Antibody Fv mutants against a bacterial acyl carrier protein

Target, acyl carrier protein: MTLQDVLKEAFNMKDSEYTDAQSLMQLEDWDSMNHMVFITQLEEVFGVELSGDEIISLETIGDVKKLLDRKGKTEKI

Starting Fv, with VH and VL each numbered sequentially: VH: QVQLKQSGPGLVQPSQSLSITCTVSGFSPTVYFFHWVRQSPGKGLEWLGVIWNERFKFYNTPFTSRLSINKDNSKSQVFFKMNSLQSNDTAIYYCARIAFTSRSLREYWGQGTLVTVSA VL: DILLTQSPVILSVSPGERVSFSCRASQSIKKNVHWYQQRTNGSPRLLIKYASTRVSGIPSRFSGSGSGTDFTLSINSVESEDIADYYCQQSFFFPLTFGAGTKLELK

Co-folded model of the target and the binder:
């Protein structure tokens, strides 16, 4: 699964919304529960562990990409 | 088959601690969120917190100082501990596997544990 | 915290009648409302998730609608087994919150 696939699964994101500036909270299906699901799927798909501070830093799709890049996990983006 | 079975005390003295064990069967708890909810005449249904694992859990703000939720995947158990109980903590306490997303699995609730805090 | 206000407190109906339950949120929660049934001495049972999606195994007489702040659960032909308390719950922001419930009873 790619990052785009994970976002579609968690938030029902449209292909046109897959931009670095896109706010996660502004996605149609975003809520606190779906956000938690998204985090668990990120960890599973990319083989990473996120801290509480890292989780709260994720406001946009670009923030997610930067986090994954810092963890050396850019192959599936 | 999928079941959440709860243990724990019925009568608790004021200022004592409450411990409830939620034992799951029919599935692996490792990849599921577990929630704790209580129900009382005064406040109705009240969400207490959620656990994914020891790194990823969240408590409702009024309870953060006295609530601990833990999960032991090898024993298929979820634990609830709350300290310093008072009479307004008298309630039925539930563990639940609540749905992840709009497309997620069915919800399952424990049978509830009636906890009475004596005056 | 998001407040959910349910009305009425009690619905008294005859078998076969249509009934509707109201849930109003203190702010927009999009479609992130869920409806539960609770029979006497029972645990809550999820009926409808995300405003309108009926859970597998729930009878088709149950339906849900609404978005934003106003949500409705409907039973198009009440049966005696439907006697219960009904709660709405939101998952949009933590903490998860529930309405105070509506009691359904038969006349």
């Amino acid at each position: 699964m790619t990052l785009q696939d994970v976002l579609k699964e968690a938030f029902n994101m449209k292909d046109s919304e897959y931009t670095d500036a896109q706010s996660l909270m502004q996605l149609e299906d975003w809520d606190s529960m779906n956000h938690m699901v998204f985090i668990t799927q990120l960890e599973e798909v990319f083989g990473v562990e996120l801290s509480g501070d890292e989780i709260i830093s994720l406001e946009t799709i670009g923030d997610v990409k930067k986090l994954l890049d810092r963890k050396g996990k850019t192959e599936k983006i | 088959q999928v079941q959440l079975k709860q243990s724990g005390p019925g009568l608790v003295q004021p200022s004592q601690s409450l411990s409830i064990t939620c034992t799951v069967s029919g599935f692996s708890p490792t990849v599921y969120f577990f929630h704790w909810v209580r129900q009382s005449p005064g406040k109705g249904l009240e969400w207490l917190g959620v656990i994914w694992n020891e790194r990823f859990k969240f408590y409702n703000t009024p309870f953060t100082s006295r609530l601990s939720i833990n999960k032991d995947n090898s024993k298929s158990q979820v634990f609830f501990k709350m300290n310093s109980l008072q009479s307004n903590d008298t309630a039925i306490y539930y563990c639940a596997r609540i749905a992840f997303t709009s497309r997620s699995l069915r919800e399952y609730w424990g049978q509830g544990t009636l906890v009475t805090v004596s005056a | 915290d998001i407040l959910l206000t349910q009305s009425p407190v009690i619905l008294s109906v005859s078998p076969g009648e249509r009934v509707s339950f109201s849930c109003r949120a203190s702010q927009s929660i999009k479609k992130n409302v869920h409806w539960y049934q609770q029979r006497t001495n029972g645990s809550p049972r999820l009926l409808i998730k995300y405003a309108s999606t009926r859970v597998s195994g729930i009878p088709s007489r149950f339906s849900g609608s609404g978005s934003g702040t106003d949500f409705t659960l409907s039973i198009n032909s009440v049966e005696s087994e439907d006697i219960a308390d009904y709660y709405c719950q939101q998952s949009f922001f933590f903490p998860l919150t529930f309405g105070a419930g509506t009691k359904l009873e038969l006349k």

All structures and binding effects described here were predicted by computation, not measured in a laboratory.

Mutant 1. The predicted affinity of VH R55→Y + VL F93→L, set against the starting design, came out ahead. VH Y55 gave up the arginine's salt bridge to target E43, and VL L93 kept target W30 but left M25. VL Y50 gained a hydrogen bond to target D31, though the contacts did not clearly explain the improvement. This mutant became the reference.

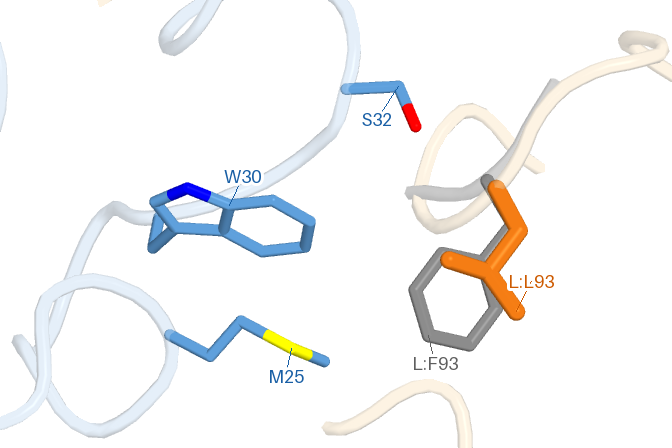
VL F93→L near target M25, W30 and S32, with the old side chain gray, the new one orange and target residues blue. Here and below, any dashes link polar atoms that lie close in one sampled model; the description keeps to bonds found in a majority of the models.

Mutant 2. With VH F33→M + VL K30→L + VL F94→T, predicted binding fell sharply. No reliable complex emerged. In the reference, VH F33 lay against target M36, V37 and T40, VL F94 covered target S32, M33 and M36, and VL K30 donated hydrogen bonds to the target backbone, which a leucine side chain cannot do.

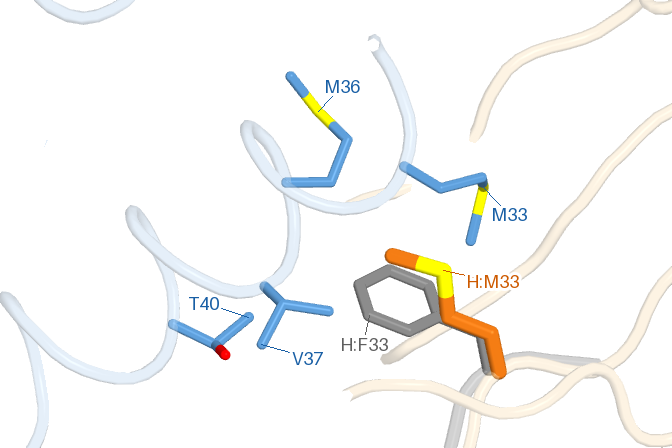
VH F33→M, overlaid on the reference pose, with target M33, M36, V37 and T40.

Mutant 3. For VL Y50→R + VL F94→I, predicted affinity was roughly maintained. VL R50 exchanged a hydrogen bond to target D31 for a salt bridge to D29, perhaps offsetting VL I94, which only grazed target S32 and M36. The reference was retained.

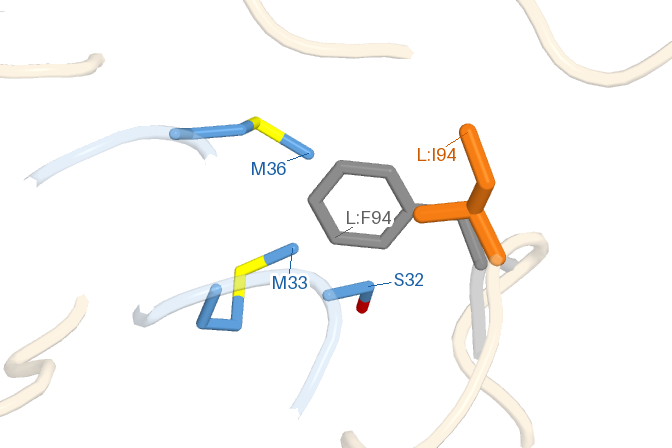
VL F94→I with target S32, M33 and M36.

Mutant 4. VH T101→A + VL L93→R came out far behind the reference in predicted affinity. Its placement on the target was uncertain. Shortening VH T101 may have cost its packing on target V37, and a charged arginine may have suited target W30 less than leucine had.

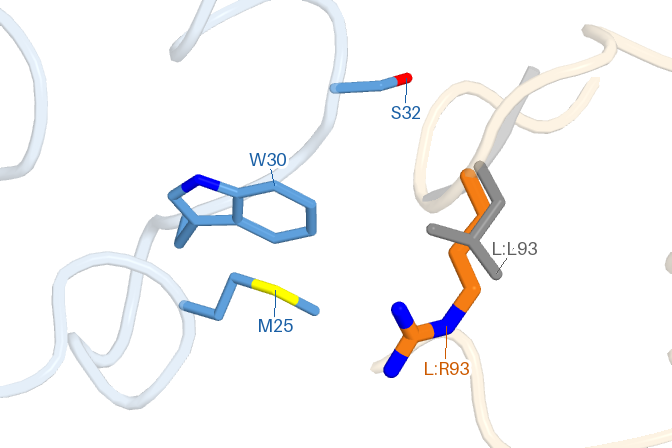
VL L93→R with target M25, W30 and S32.

Mutant 5. Modelled binding with VH F58→T + VH F100→Y + VL K30→Y went down steeply. No dependable pose was found. The mutations removed the VH F58 ring from target M36 and the VL K30 amine from the backbone of target M25, L27 and W30. VH F100 had held no stable contact.

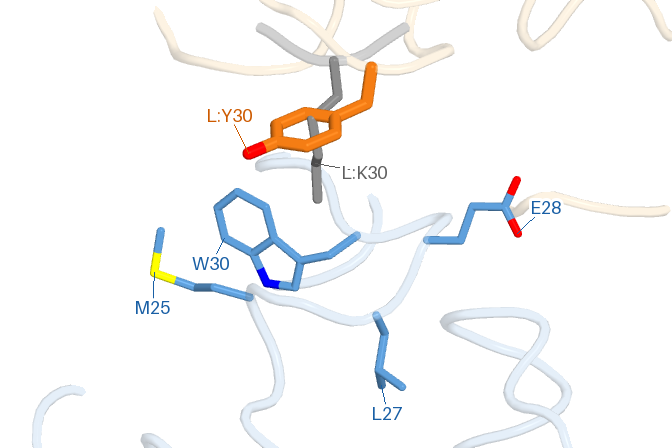
VL K30→Y with target M25, L27, E28 and W30.

Mutant 6. The VH W52→Y + VH S102→I + VL N32→Y mutant's expected affinity decreased. VH Y52 still met target T40, and VL Y32 spread across target E28 to D31. However, hydrogen bonds from VH S102 to target E9 and from VL Y50 to target D31 disappeared, as did the salt bridge between VH R103 and target E9. These losses may have outweighed the wider coverage.

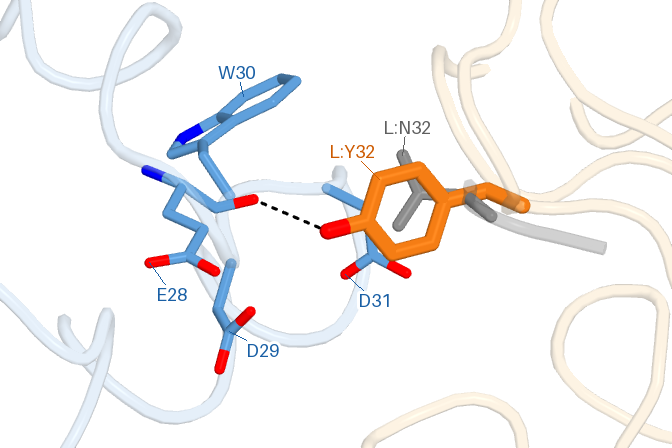
VL N32→Y with target E28, D29, W30 and D31.

Mutant 7. In predicted affinity, VH H35→F + VH R103→T + VL S91→P trailed the reference. VH F35 preserved packing on target M33, but VH T103 lost the salt bridge to target E9. VL P91 kept backbone bonding to target S32 but had no hydroxyl for target D31, one plausible cost.

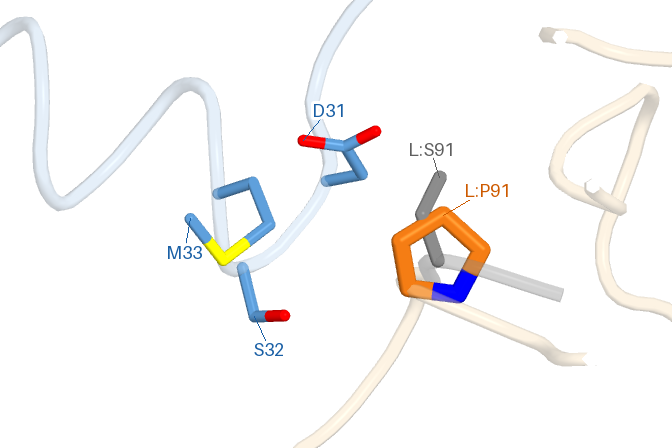
VL S91→P with target D31, S32 and M33.

Mutant 8. With VH F56→H + VL L93→N + VL F94→S, computed binding dropped markedly. The complex could not be modelled with confidence. All three mutations put polar groups in place of hydrophobic ones, probably a poor match for target M36 and I39 beneath VH F56, target W30 beside VL L93, and the methionines beside VL F94.

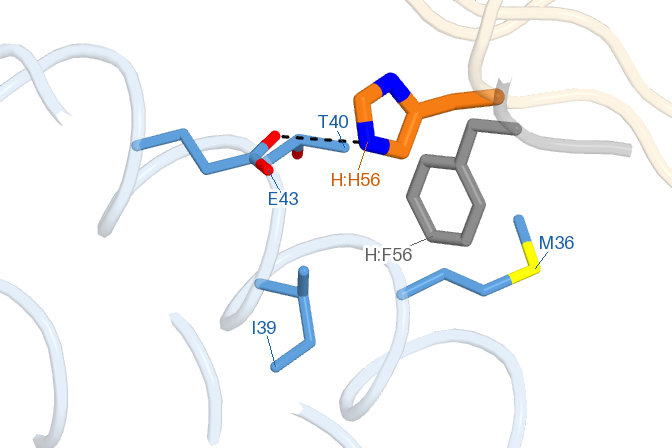
VH F56→H with target M36, I39, T40 and E43.

Mutant 9. Predicted affinity for VH F56→Y + VH F100→I decreased. VH Y56 kept target M36, I39 and T40 and added I55, while VH I100 merely brushed target D31 and N34. No lost contact explained the decline, although a hydroxyl may be unwelcome on this largely nonpolar patch.

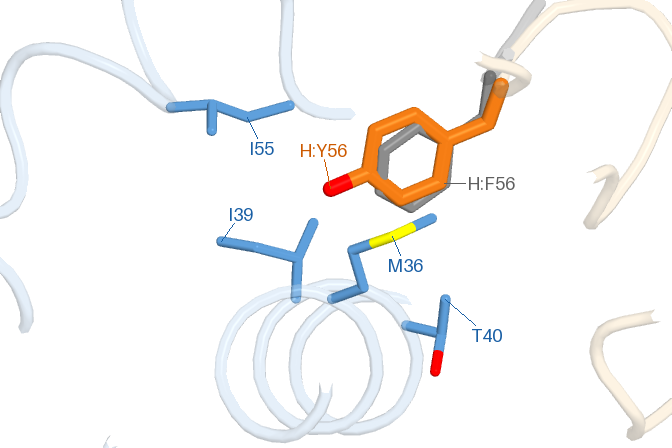
VH F56→Y with target M36, I39, T40 and I55.

Mutant 10. VH F100→I + VH E107→D came out ahead of the reference in modelled affinity. The branched VH I100 packed against target M33, where phenylalanine had found no steady partner. Neither acid at VH 107 held a target contact. Since mutant 9 also carried VH I100, either VH Y56 had hurt there, VH D107 helped indirectly here, or both. This mutant became the reference.

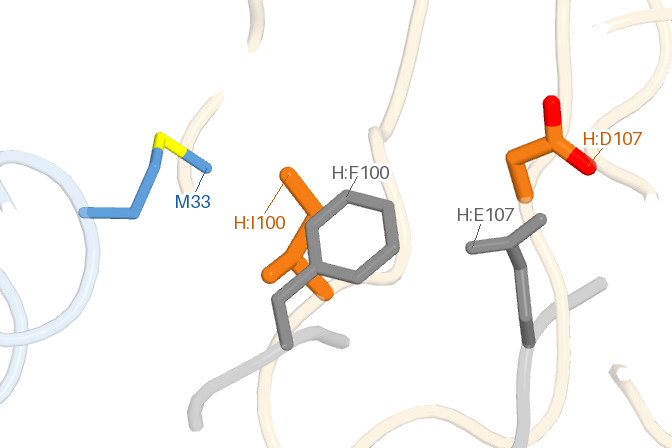
VH F100→I + VH E107→D with target M33.

Mutant 11. With VH W52→F + VH R103→P + VL K30→R, predicted binding went up. The smaller VH F52 still reached target T40, and VH P103 gave up only a marginal contact with target Q41. VL R30 bonded to the backbone of target M25 and L27, whereas lysine had bonded at W30. Its guanidinium may bridge the loop's carbonyls better, though that effect was not isolated. All three mutations entered the reference.

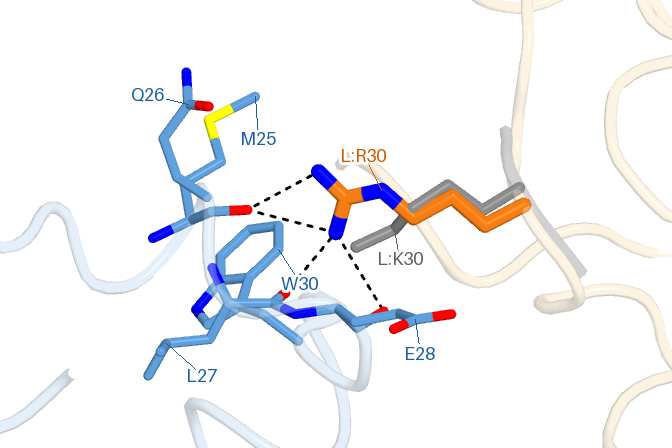
VL K30→R with target M25, Q26, L27, E28 and W30.

Mutant 12. The computed affinity of VH F58→N + VH I98→T + VL Y50→F decreased greatly. No trustworthy pose was obtained. VL F50 lacked the hydroxyl that had bonded to target D31, and VH N58 offered no ring for target M36. VH I98 had only skimmed target M33.

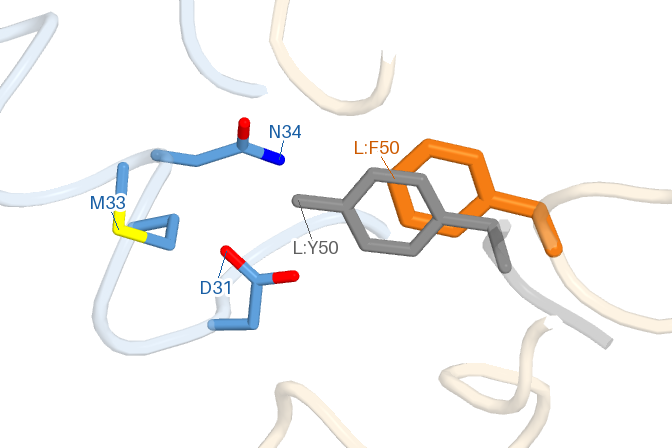
VL Y50→F with target D31, M33 and N34.

Mutant 13. Set against the reference, VL R30→K + VL Y50→G + VL F94→L came out behind in predicted affinity. VL K30 still bonded to the target loop backbone, but VL G50 lost target D31 entirely. VL L94 kept its packing on target S32 while leaving M36.

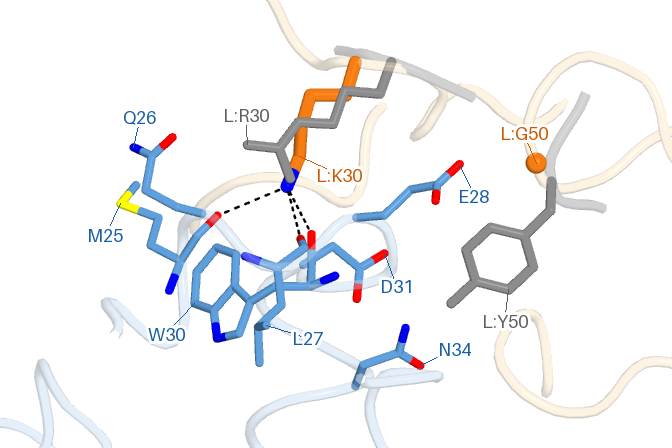
VL R30→K + VL Y50→G with target M25 to E28, W30, D31 and N34.

Mutant 14. Expected binding with VH Y55→R + VL N32→S + VL F94→L rose. The restored VH R55 formed a salt bridge with target E49, where tyrosine had only grazed target G52. The small VL S32 added a hydrogen bond to target D31. VL L94 again left target M36, so the new polar contacts were the likelier source of the gain. Its tolerance here also pointed toward VL G50 or K30 as the cost in mutant 13. This mutant became the reference.

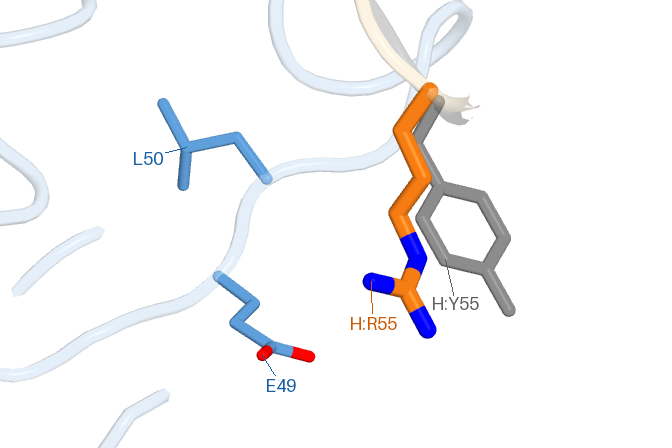
VH Y55→R with target E49 and L50.

Mutant 15. For VH F58→H + VL Y50→P + VL S91→L, predicted affinity decreased substantially. Both VL mutations removed hydroxyls that had bonded to target D31, although VL L91 kept its backbone bonds to target S32. VH H58 scarcely reached target M36, and the unchanged VH F56 lost target I55.

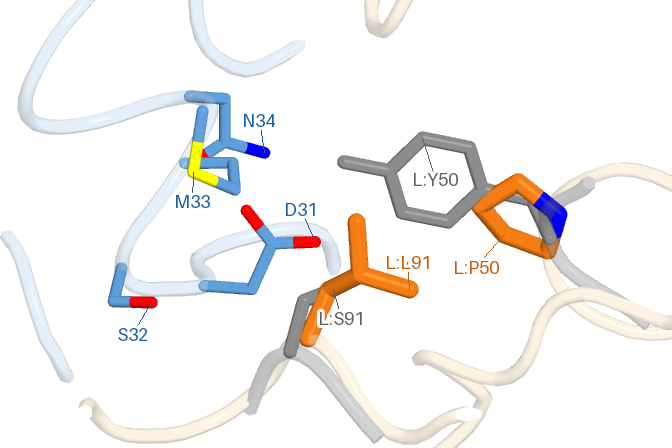
VL S91→L + VL Y50→P with target D31, S32, M33 and N34.

Mutant 16. The modelled affinity of VH F56→W + VL S32→H + VL F92→Y came out far behind the reference. VL Y92 preserved its contacts and VL H32 added some, but VH W56 lost target T40 and I55. VH H35 and VH F58 also lost target M33 and M36, respectively, suggesting that the bulkier side chains disturbed the fit. The reference was retained.

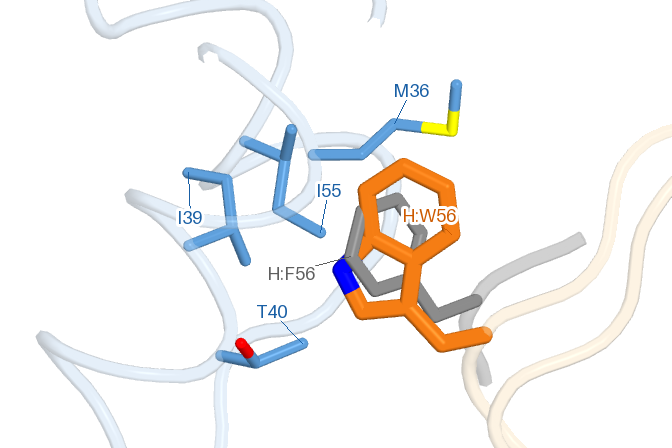
VH F56→W with target M36, I39, T40 and I55.

Mutant 14 was the best design overall, with far stronger predicted binding than the start and a confidently modelled interface. It differed from the start by VH W52→F + F100→I + R103→P + E107→D and VL K30→R + N32→S + F93→L + F94→L.

Final Fv: VH: QVQLKQSGPGLVQPSQSLSITCTVSGFSPTVYFFHWVRQSPGKGLEWLGVIFNERFKFYNTPFTSRLSINKDNSKSQVFFKMNSLQSNDTAIYYCARIAITSPSLRDYWGQGTLVTVSA VL: DILLTQSPVILSVSPGERVSFSCRASQSIRKSVHWYQQRTNGSPRLLIKYASTRVSGIPSRFSGSGSGTDFTLSINSVESEDIADYYCQQSFLLPLTFGAGTKLELK

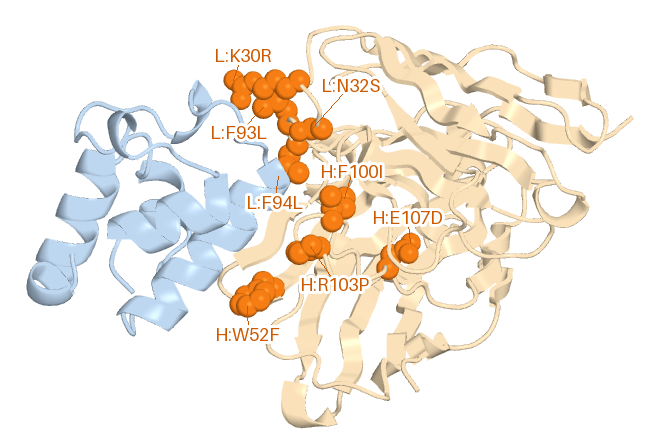
The final complex, with the target pale blue, the Fv pale orange and side chains that differ from the start as orange spheres.

Because every mutant combined mutations, the preferences at single positions remain inferences. The predictions favored hydrophobic cover for the target's helical face at M33, M36, V37, I39, T40 and I55. This came from phenylalanines at VH 33, 52, 56 and 58, supported by VH H35, I100 and T101. At the edge of this patch, VH R55 paired with target E49, although an earlier improvement had come without that arginine.

On the neighboring target loop, the predictions favored hydrogen-bond donors: VL R30 for the backbone from M25 to W30, and the hydroxyls of VL S32, Y50 and S91 for D31. VL F92 and L93 covered target W30, the backbones of VL 91 and 92 held target S32, and VL 94 accepted phenylalanine, leucine or isoleucine.

The predictions argued against replacing VH F56 or F58, and against polar side chains at VL 93 or 94, uncharged ones at VL 30 and rings at VL 32. They also disfavored removing the hydroxyls at VL 50 or 91. The one such change that broke even was in the VL R50 mutant, where the arginine found another acidic partner in target D29.